Side-chain replacements in a nanobody against pdtaR

The target was the transcriptional regulatory protein pdtaR, or possibly one domain of it, from Candidatus Aminicenantes bacterium ADurb.Bin147. Its site was a largely nonpolar patch spanning a strand, adjoining loops and helices, with charged residues around it.

Target sequence: MTEAAGRPLILIVEDEIIIAMEIQVRLESAGFAVCGLASSGEKAITLAREKNPDLVLMDITLKGPLDGLETAGRIQAEKSIPVIFLSATDDEAVLRRIREARLGLSLAKPFKEADLIAAVRVSLGL

Starting nanobody, numbered sequentially along the chain: DVQLVESGGGLVQPGGSLRLSCAASESIAHVDLLAWYRQGPGEQRELVAVIDFLDRTYYADSVKGRFTISRDNAKNMVYLLMSNLRPEDTAVYYCNRLGGEPWGQGTQVTVSS

Predicted complex (target, then binder):
């Protein structure tokens, strides 16, 4: 259980550092805390374990051996953490796989700040 | 691609109520996040309400407590029940996936005496 320090903790998984930092600023302005920025699936798994986030924002396309779907599966095998996938495509087969496997919700890129915050709040039940 | 068609807009007096409908061309059962947006005269489109596949909801502060989003997967419909309408609610209302494109024609809601 995440410590009740007032702000939900979010892990951002995105290999484009400028994008990750922009997301961080917007989330922090909206009352969330960012516990880490992970540029790879392997780093994301480590940070999820160490920081125990309340939610993971996960780019589906990650460089390296683990993509976002595999990364989310490994994180969720260890702990039930909600995931929101950030997708550059409306590929319905990918979206269906996410939903059917109960991997998380999805949000298309590019997204507006209000849409991101709404997705986060819905996913956290706020 | 799912096509979404908005309807149910109209002219209504302040304090009135209106129910907007959004008909989907295909099943929406697999759509995680459905939303209503609006765009007032000379304004940018803004998010109004969101509903997910578990019927969890989110509302913009400006409409919270007055608007209700719902959906009926069997009918492929999304609804927005608007109560206690104010002149600032005047806008074209759009239904879409959260963050989605393209946009439909929308439905005009005008709140005026």
């Amino acid at each position: 259980m995440t410590e009740a320090a007032g702000r939900p903790l979010i892990l951002i998984v995105e290999d484009e550092i400028i994008i990750a930092m922009e997301i961080q600023v917007r989330l922090e302005s909206a009352g969330f805390a960012v516990c880490g920025l992970a540029s790879s699936g392997e780093k994301a798994i480590t940070l999820a374990r160490e920081k125990n986030p309340d939610l993971v924002l996960m780019d589906i396309t990650l460089k390296g051996p683990l993509d976002g779907l595999e990364t989310a599966g490994r994180i969720q095998a260890e702990k039930s953490i909600p995931v929101i996938f950030l997708s550059a495509t409306d590929d319905e087969a990918v979206l269906r796989r996410i939903r059917e496997a109960r991997l998380g919700l999805s949000l298309a890129k590019p997204f507006k700040e209000a849409d991101l915050i709404a997705a986060v709040r819905v996913s956290l039940g706020l | 691609d799912v096509q979404l068609v908005e309807s149910g807009g109209g002219l209504v007096q302040p304090g009135g109520s209106l129910r907007l409908s959004c008909a989907a061309s295909e099943s929406i059962a697999h759509v995680d996040l459905l939303a209503w947006y609006r765009q007032g005269p000379g304004e940018q489109r803004e998010l109004v309400a969101v509903i997910d596949f578990l019927d969890r909801t989110y509302y913009a502060d400006s409409v919270k407590g007055r608007f209700t989003i719902s959906r009926d997967n069997a009918k492929n419909m999304v609804y927005l029940l608007m109560s206690n309408l104010r002149p600032e609610d005047t806008a074209v209302y759009y239904c879409n996936r959260l963050g989605g494109e393209p946009w439909g024609q929308g439905t005009q809601v005008t709140v005026s005496s």

All structures and binding outcomes here were predictions, with no measurements behind them.

At the start, the binder's CDR1 met target R99, L105 and S106, while CDR2 reached from R99 and L105 to helix residues A118, R121 and V122. Binder L98 in CDR3 lay against target L107, D115 and A119, and framework Y37 hydrogen-bonded to that aspartate.

The first candidate combined D52Y, R56S and Y58P in CDR2 and was predicted to bind far worse. Binder D52 had rested on target V122, R56 had grazed the site, and Y58 had covered target A118 and R121. No reliable pose emerged to show which replacement was responsible, and the starting design stayed.

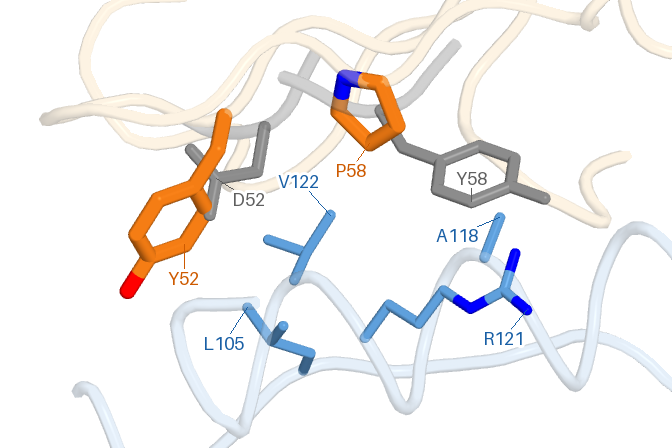
Y58P and D52Y near target L105, A118, R121 and V122, with old side chains gray, new ones orange and target residues blue. These views use one predicted model apiece and draw its polar contacts as dashes; a bond that most other predictions lack is treated as absent in the text.

G99S, in CDR3, came out ahead in the prediction and became the best design so far. Glycine had offered target D115 a backbone hydrogen bond; serine also bonded to D115 and added packing against target F111, probably filling a small gap. Elsewhere, binder R56 gained a hydrogen bond to the target's V122 backbone and contact with S123, while binder F53 left target R99.

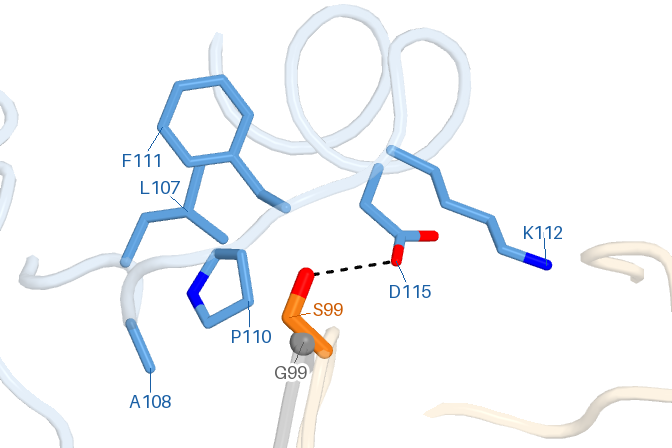
G99S beside target F111 and D115.

With D52N and D55G in CDR2, the modelled interface deteriorated sharply. Position 52 still touched target V122, and position 55 had no lasting contact either way. The cost may have been indirect: binder H30 left target R99, and binder D32 and R56 each lost a hydrogen bond.

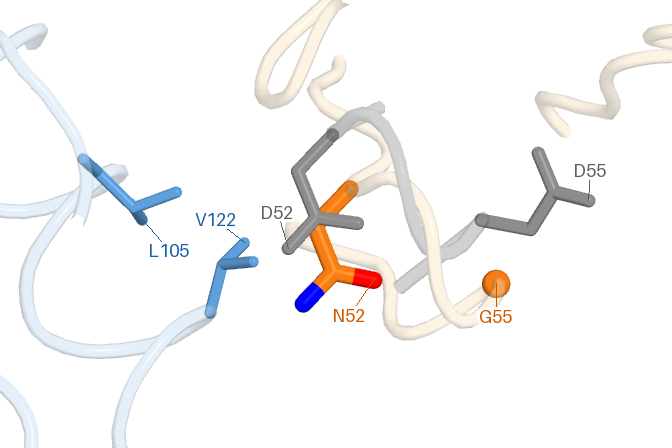
D52N and D55G with target L105 and V122.

R56K fell far behind in the prediction. Arginine had hydrogen-bonded to the backbone of target V122 and S123; lysine bonded to that of I98 and G104, with the nanobody docked differently. Positive charge alone was apparently insufficient, perhaps because arginine's broad guanidinium group bridges neighboring carbonyls more readily.

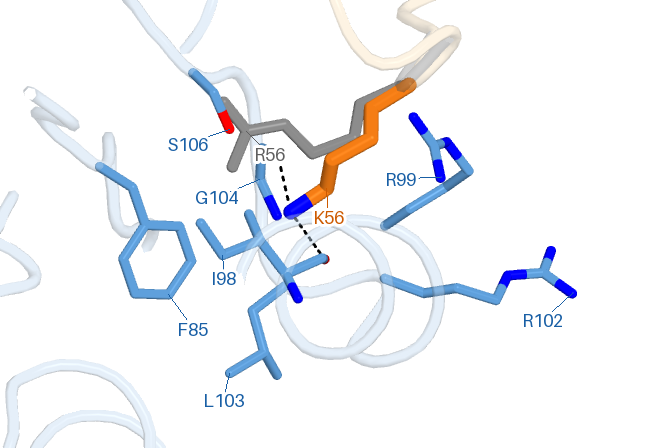
R56K, superimposed, near target I98, R99, R102 and G104.

The next candidate carried D52N, R56S and S99N and was predicted to bind much worse. It altered residues that had held target V122, S123, F111 and D115, and could not be placed reliably. Losing the arginine was a plausible cause, though not an isolated one.

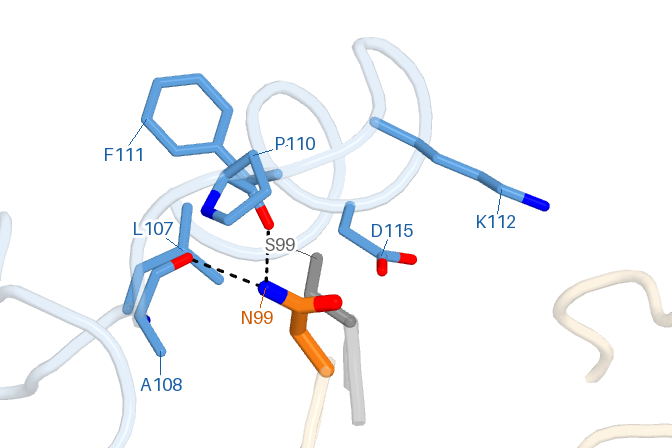
S99N with target F111 and D115.

Combining V50Y and T57V in CDR2 with S99T made the modelled interface deteriorate greatly, leaving no dependable pose. Binder V50 had lain against target V122, which T57 only brushed. Tyrosine might have crowded that spot, or threonine's extra methyl the space by target F111 and D115.

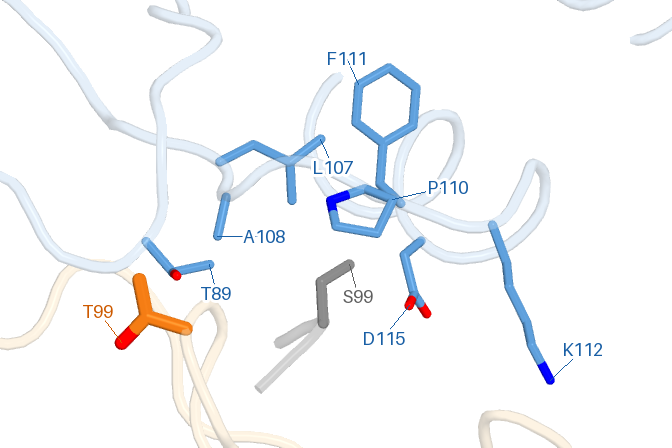
S99T, superimposed, near target F111 and D115.

R56A was predicted to bind worse. Alanine touched target L105 in a different binding arrangement, and its methyl group could not supply arginine's hydrogen bonds to target V122 and S123. This suggested that those bonds helped orient the nanobody.

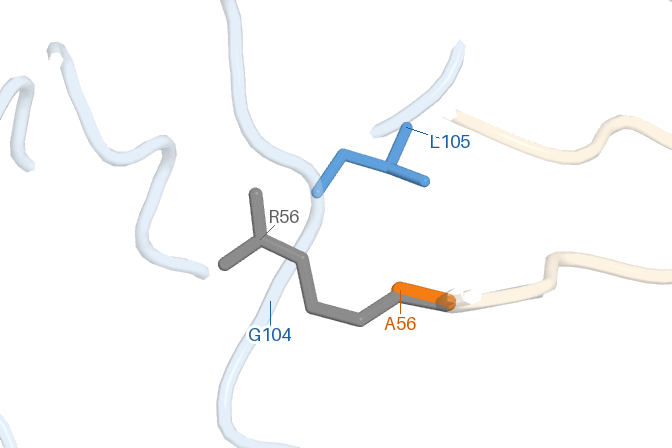
R56A, superimposed, beside target G104 and L105.

R56H and Y58P, together with R97Y in CDR3, came out far behind in the prediction. The nanobody shifted: histidine met target R102 and the G104 backbone, and proline lay on target L105, whereas Y58 had covered A118 and R121. Binder position 97 made no lasting contact before or after. The design with G99S alone remained the best so far.

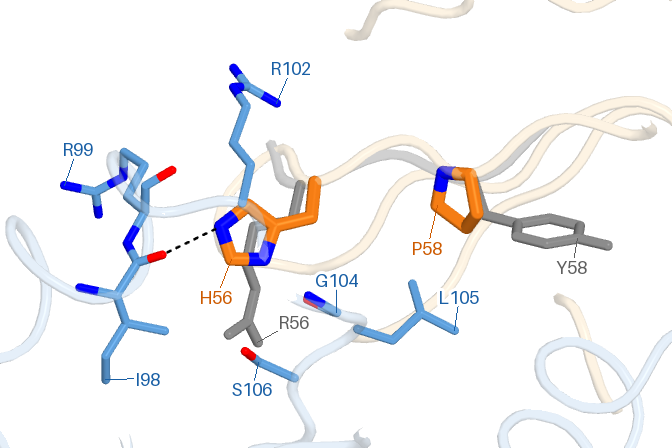
R56H and Y58P, superimposed, with target R102, G104 and L105.

With L33F in CDR1 and D55G and Y58V in CDR2, the modelled interface improved, and all three were carried forward. Leucine had only skimmed target L105, S106, A119 and V122, whereas phenylalanine packed against all four, plausibly filling the nonpolar space between strand and helix. Binder V58 kept the contacts with target A118 and R121 and added V122, which binder V50 released. Position 55 still made no steady contact. The ring offered an attractive explanation, but no candidate separated the three replacements.

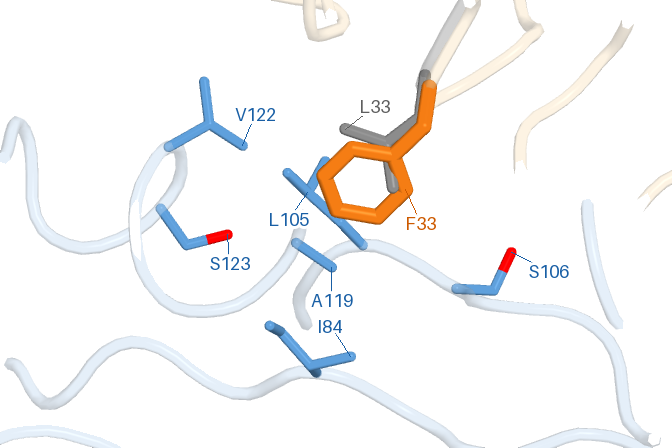
L33F among target L105, S106, A119 and V122.

The CDR2 pair F53I and L54Y was predicted to bind better and gave the new best design so far. Isoleucine largely gave up phenylalanine's contact with target L105, while tyrosine reached that residue from a previously unengaged position. The aromatic contact thus moved one place along the loop, where it may have fitted better.

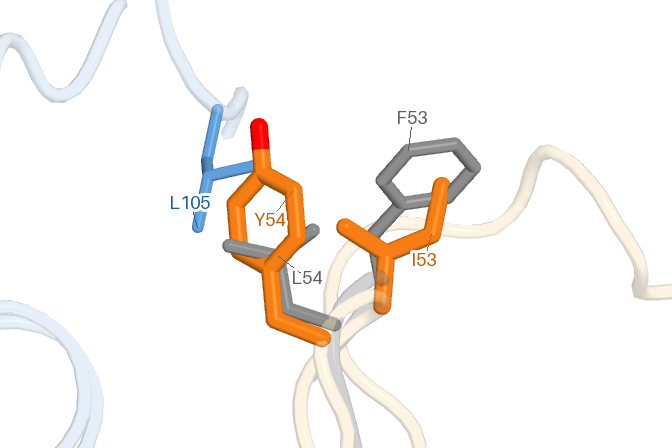
F53I and L54Y beside target L105.

D32W, in CDR1, came out behind in the prediction. Aspartate had touched target L105 and hydrogen-bonded to the S106 backbone. Tryptophan spread across target L95, I98, R99, L105 and S106, but that bond vanished, as did binder F33's contact with S106. Broader packing, even with a new backbone bond from binder S99 to target D115, apparently did not repay those losses.

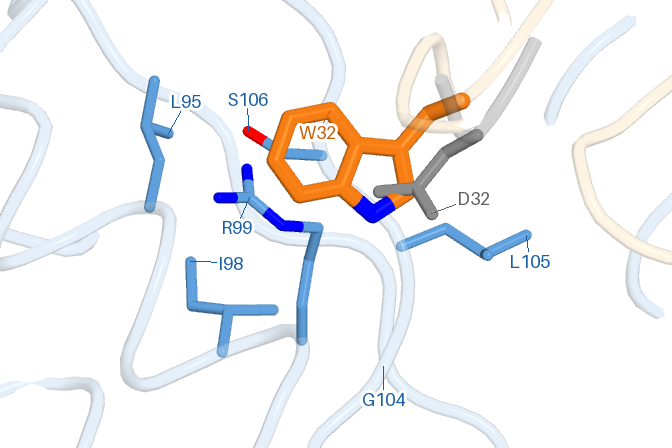
D32W among target L95, I98, R99, L105 and S106.

D52Y, now on its own, was predicted to bind far worse and yielded no trustworthy pose. Aspartate had sat against target V122, where there was probably too little room for an aromatic ring.

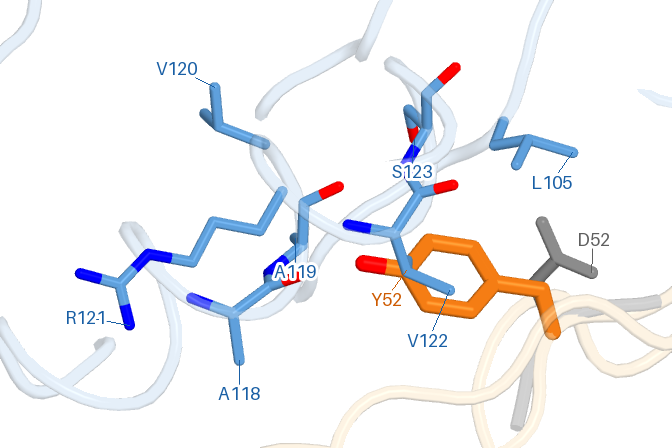
D52Y, superimposed, near target L105 and V122.

After F33D, the modelled interface deteriorated severely, and the nanobody had no reliable placement. Phenylalanine had contacted target L105, S106, A119 and V122. Aspartate likely both removed that packing and brought a charge to a mostly nonpolar surface, where shedding its water would be costly.

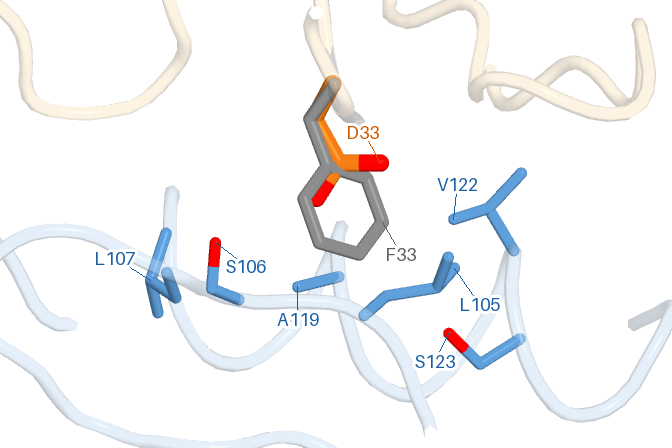
F33D, superimposed, with target L105, S106, A119 and V122.

D52N alone left predicted binding about level and was not kept. The similarly sized asparagine retained target V122 and added L105, while binder R56 lost its bond to the V122 backbone and its packing on S123. Size seemed to matter more than charge at position 52.

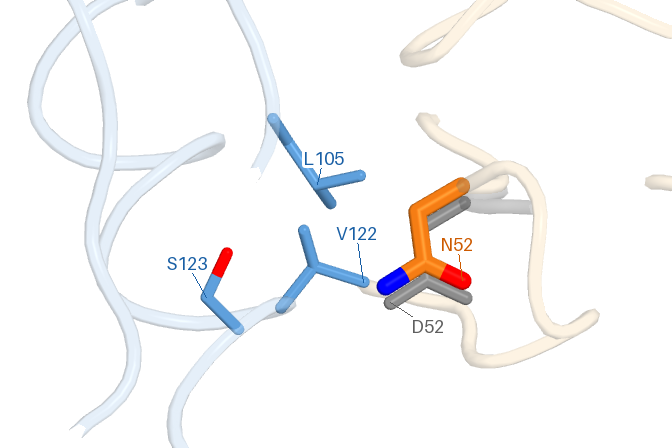
D52N beside target L105, V122 and S123.

S99A came out roughly even in the prediction, so serine stayed. Alanine packed against target F111 and D115 without serine's hydrogen bond, suggesting that the earlier gain over glycine owed more to having a small side chain than to the hydroxyl.

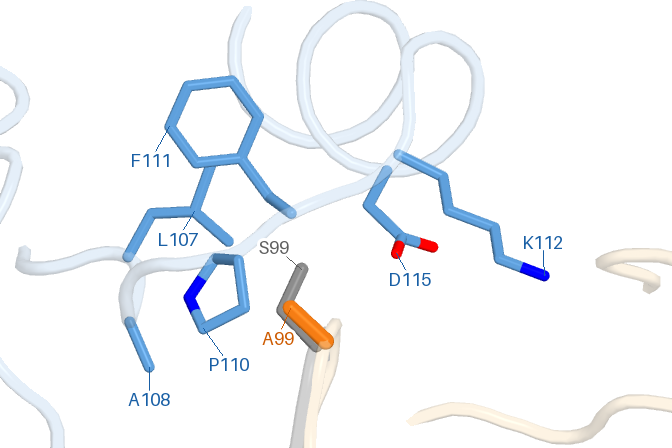
S99A beside target F111 and D115.

With V58I, the modelled interface was essentially unchanged, and valine was retained. Both branched side chains touched target A118, R121 and V122, and the extra carbon found no new partner.

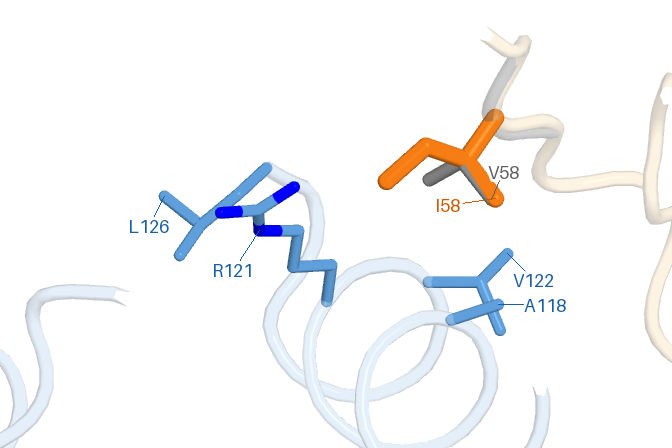
V58I with target A118, R121 and V122.

The best design overall carried L33F, F53I, L54Y, D55G, Y58V and G99S. It was predicted to bind far better than the start, with a confidently modelled interface.

Final sequence: DVQLVESGGGLVQPGGSLRLSCAASESIAHVDFLAWYRQGPGEQRELVAVIDIYGRTVYADSVKGRFTISRDNAKNMVYLLMSNLRPEDTAVYYCNRLSGEPWGQGTQVTVSS

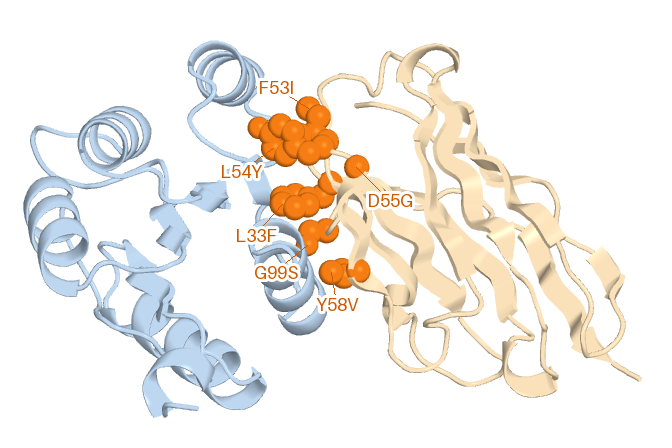
The final complex, with the target pale blue, the binder pale orange and side chains differing from the start as orange spheres.

Taken together, the predictions favored nonpolar cover for target L105, A118, A119 and V122: aromatic rings at binder positions 33 and 54 and valine or isoleucine at 58, although these gains arose in groups of replacements. They also favored small serine or alanine at binder 99, beside target F111 and D115, and compact aspartate or asparagine at binder 52. Binder R56 and D32 supplied hydrogen bonds to the target backbone, while binder H30, Y37 and L98 made contacts but were never varied. The predictions argued against replacing R56, even with lysine, against bulky rings at binder 32 or 52, and against a negative charge at 33. Proline at 58 appeared only in combinations that fell far behind, which left it suspect.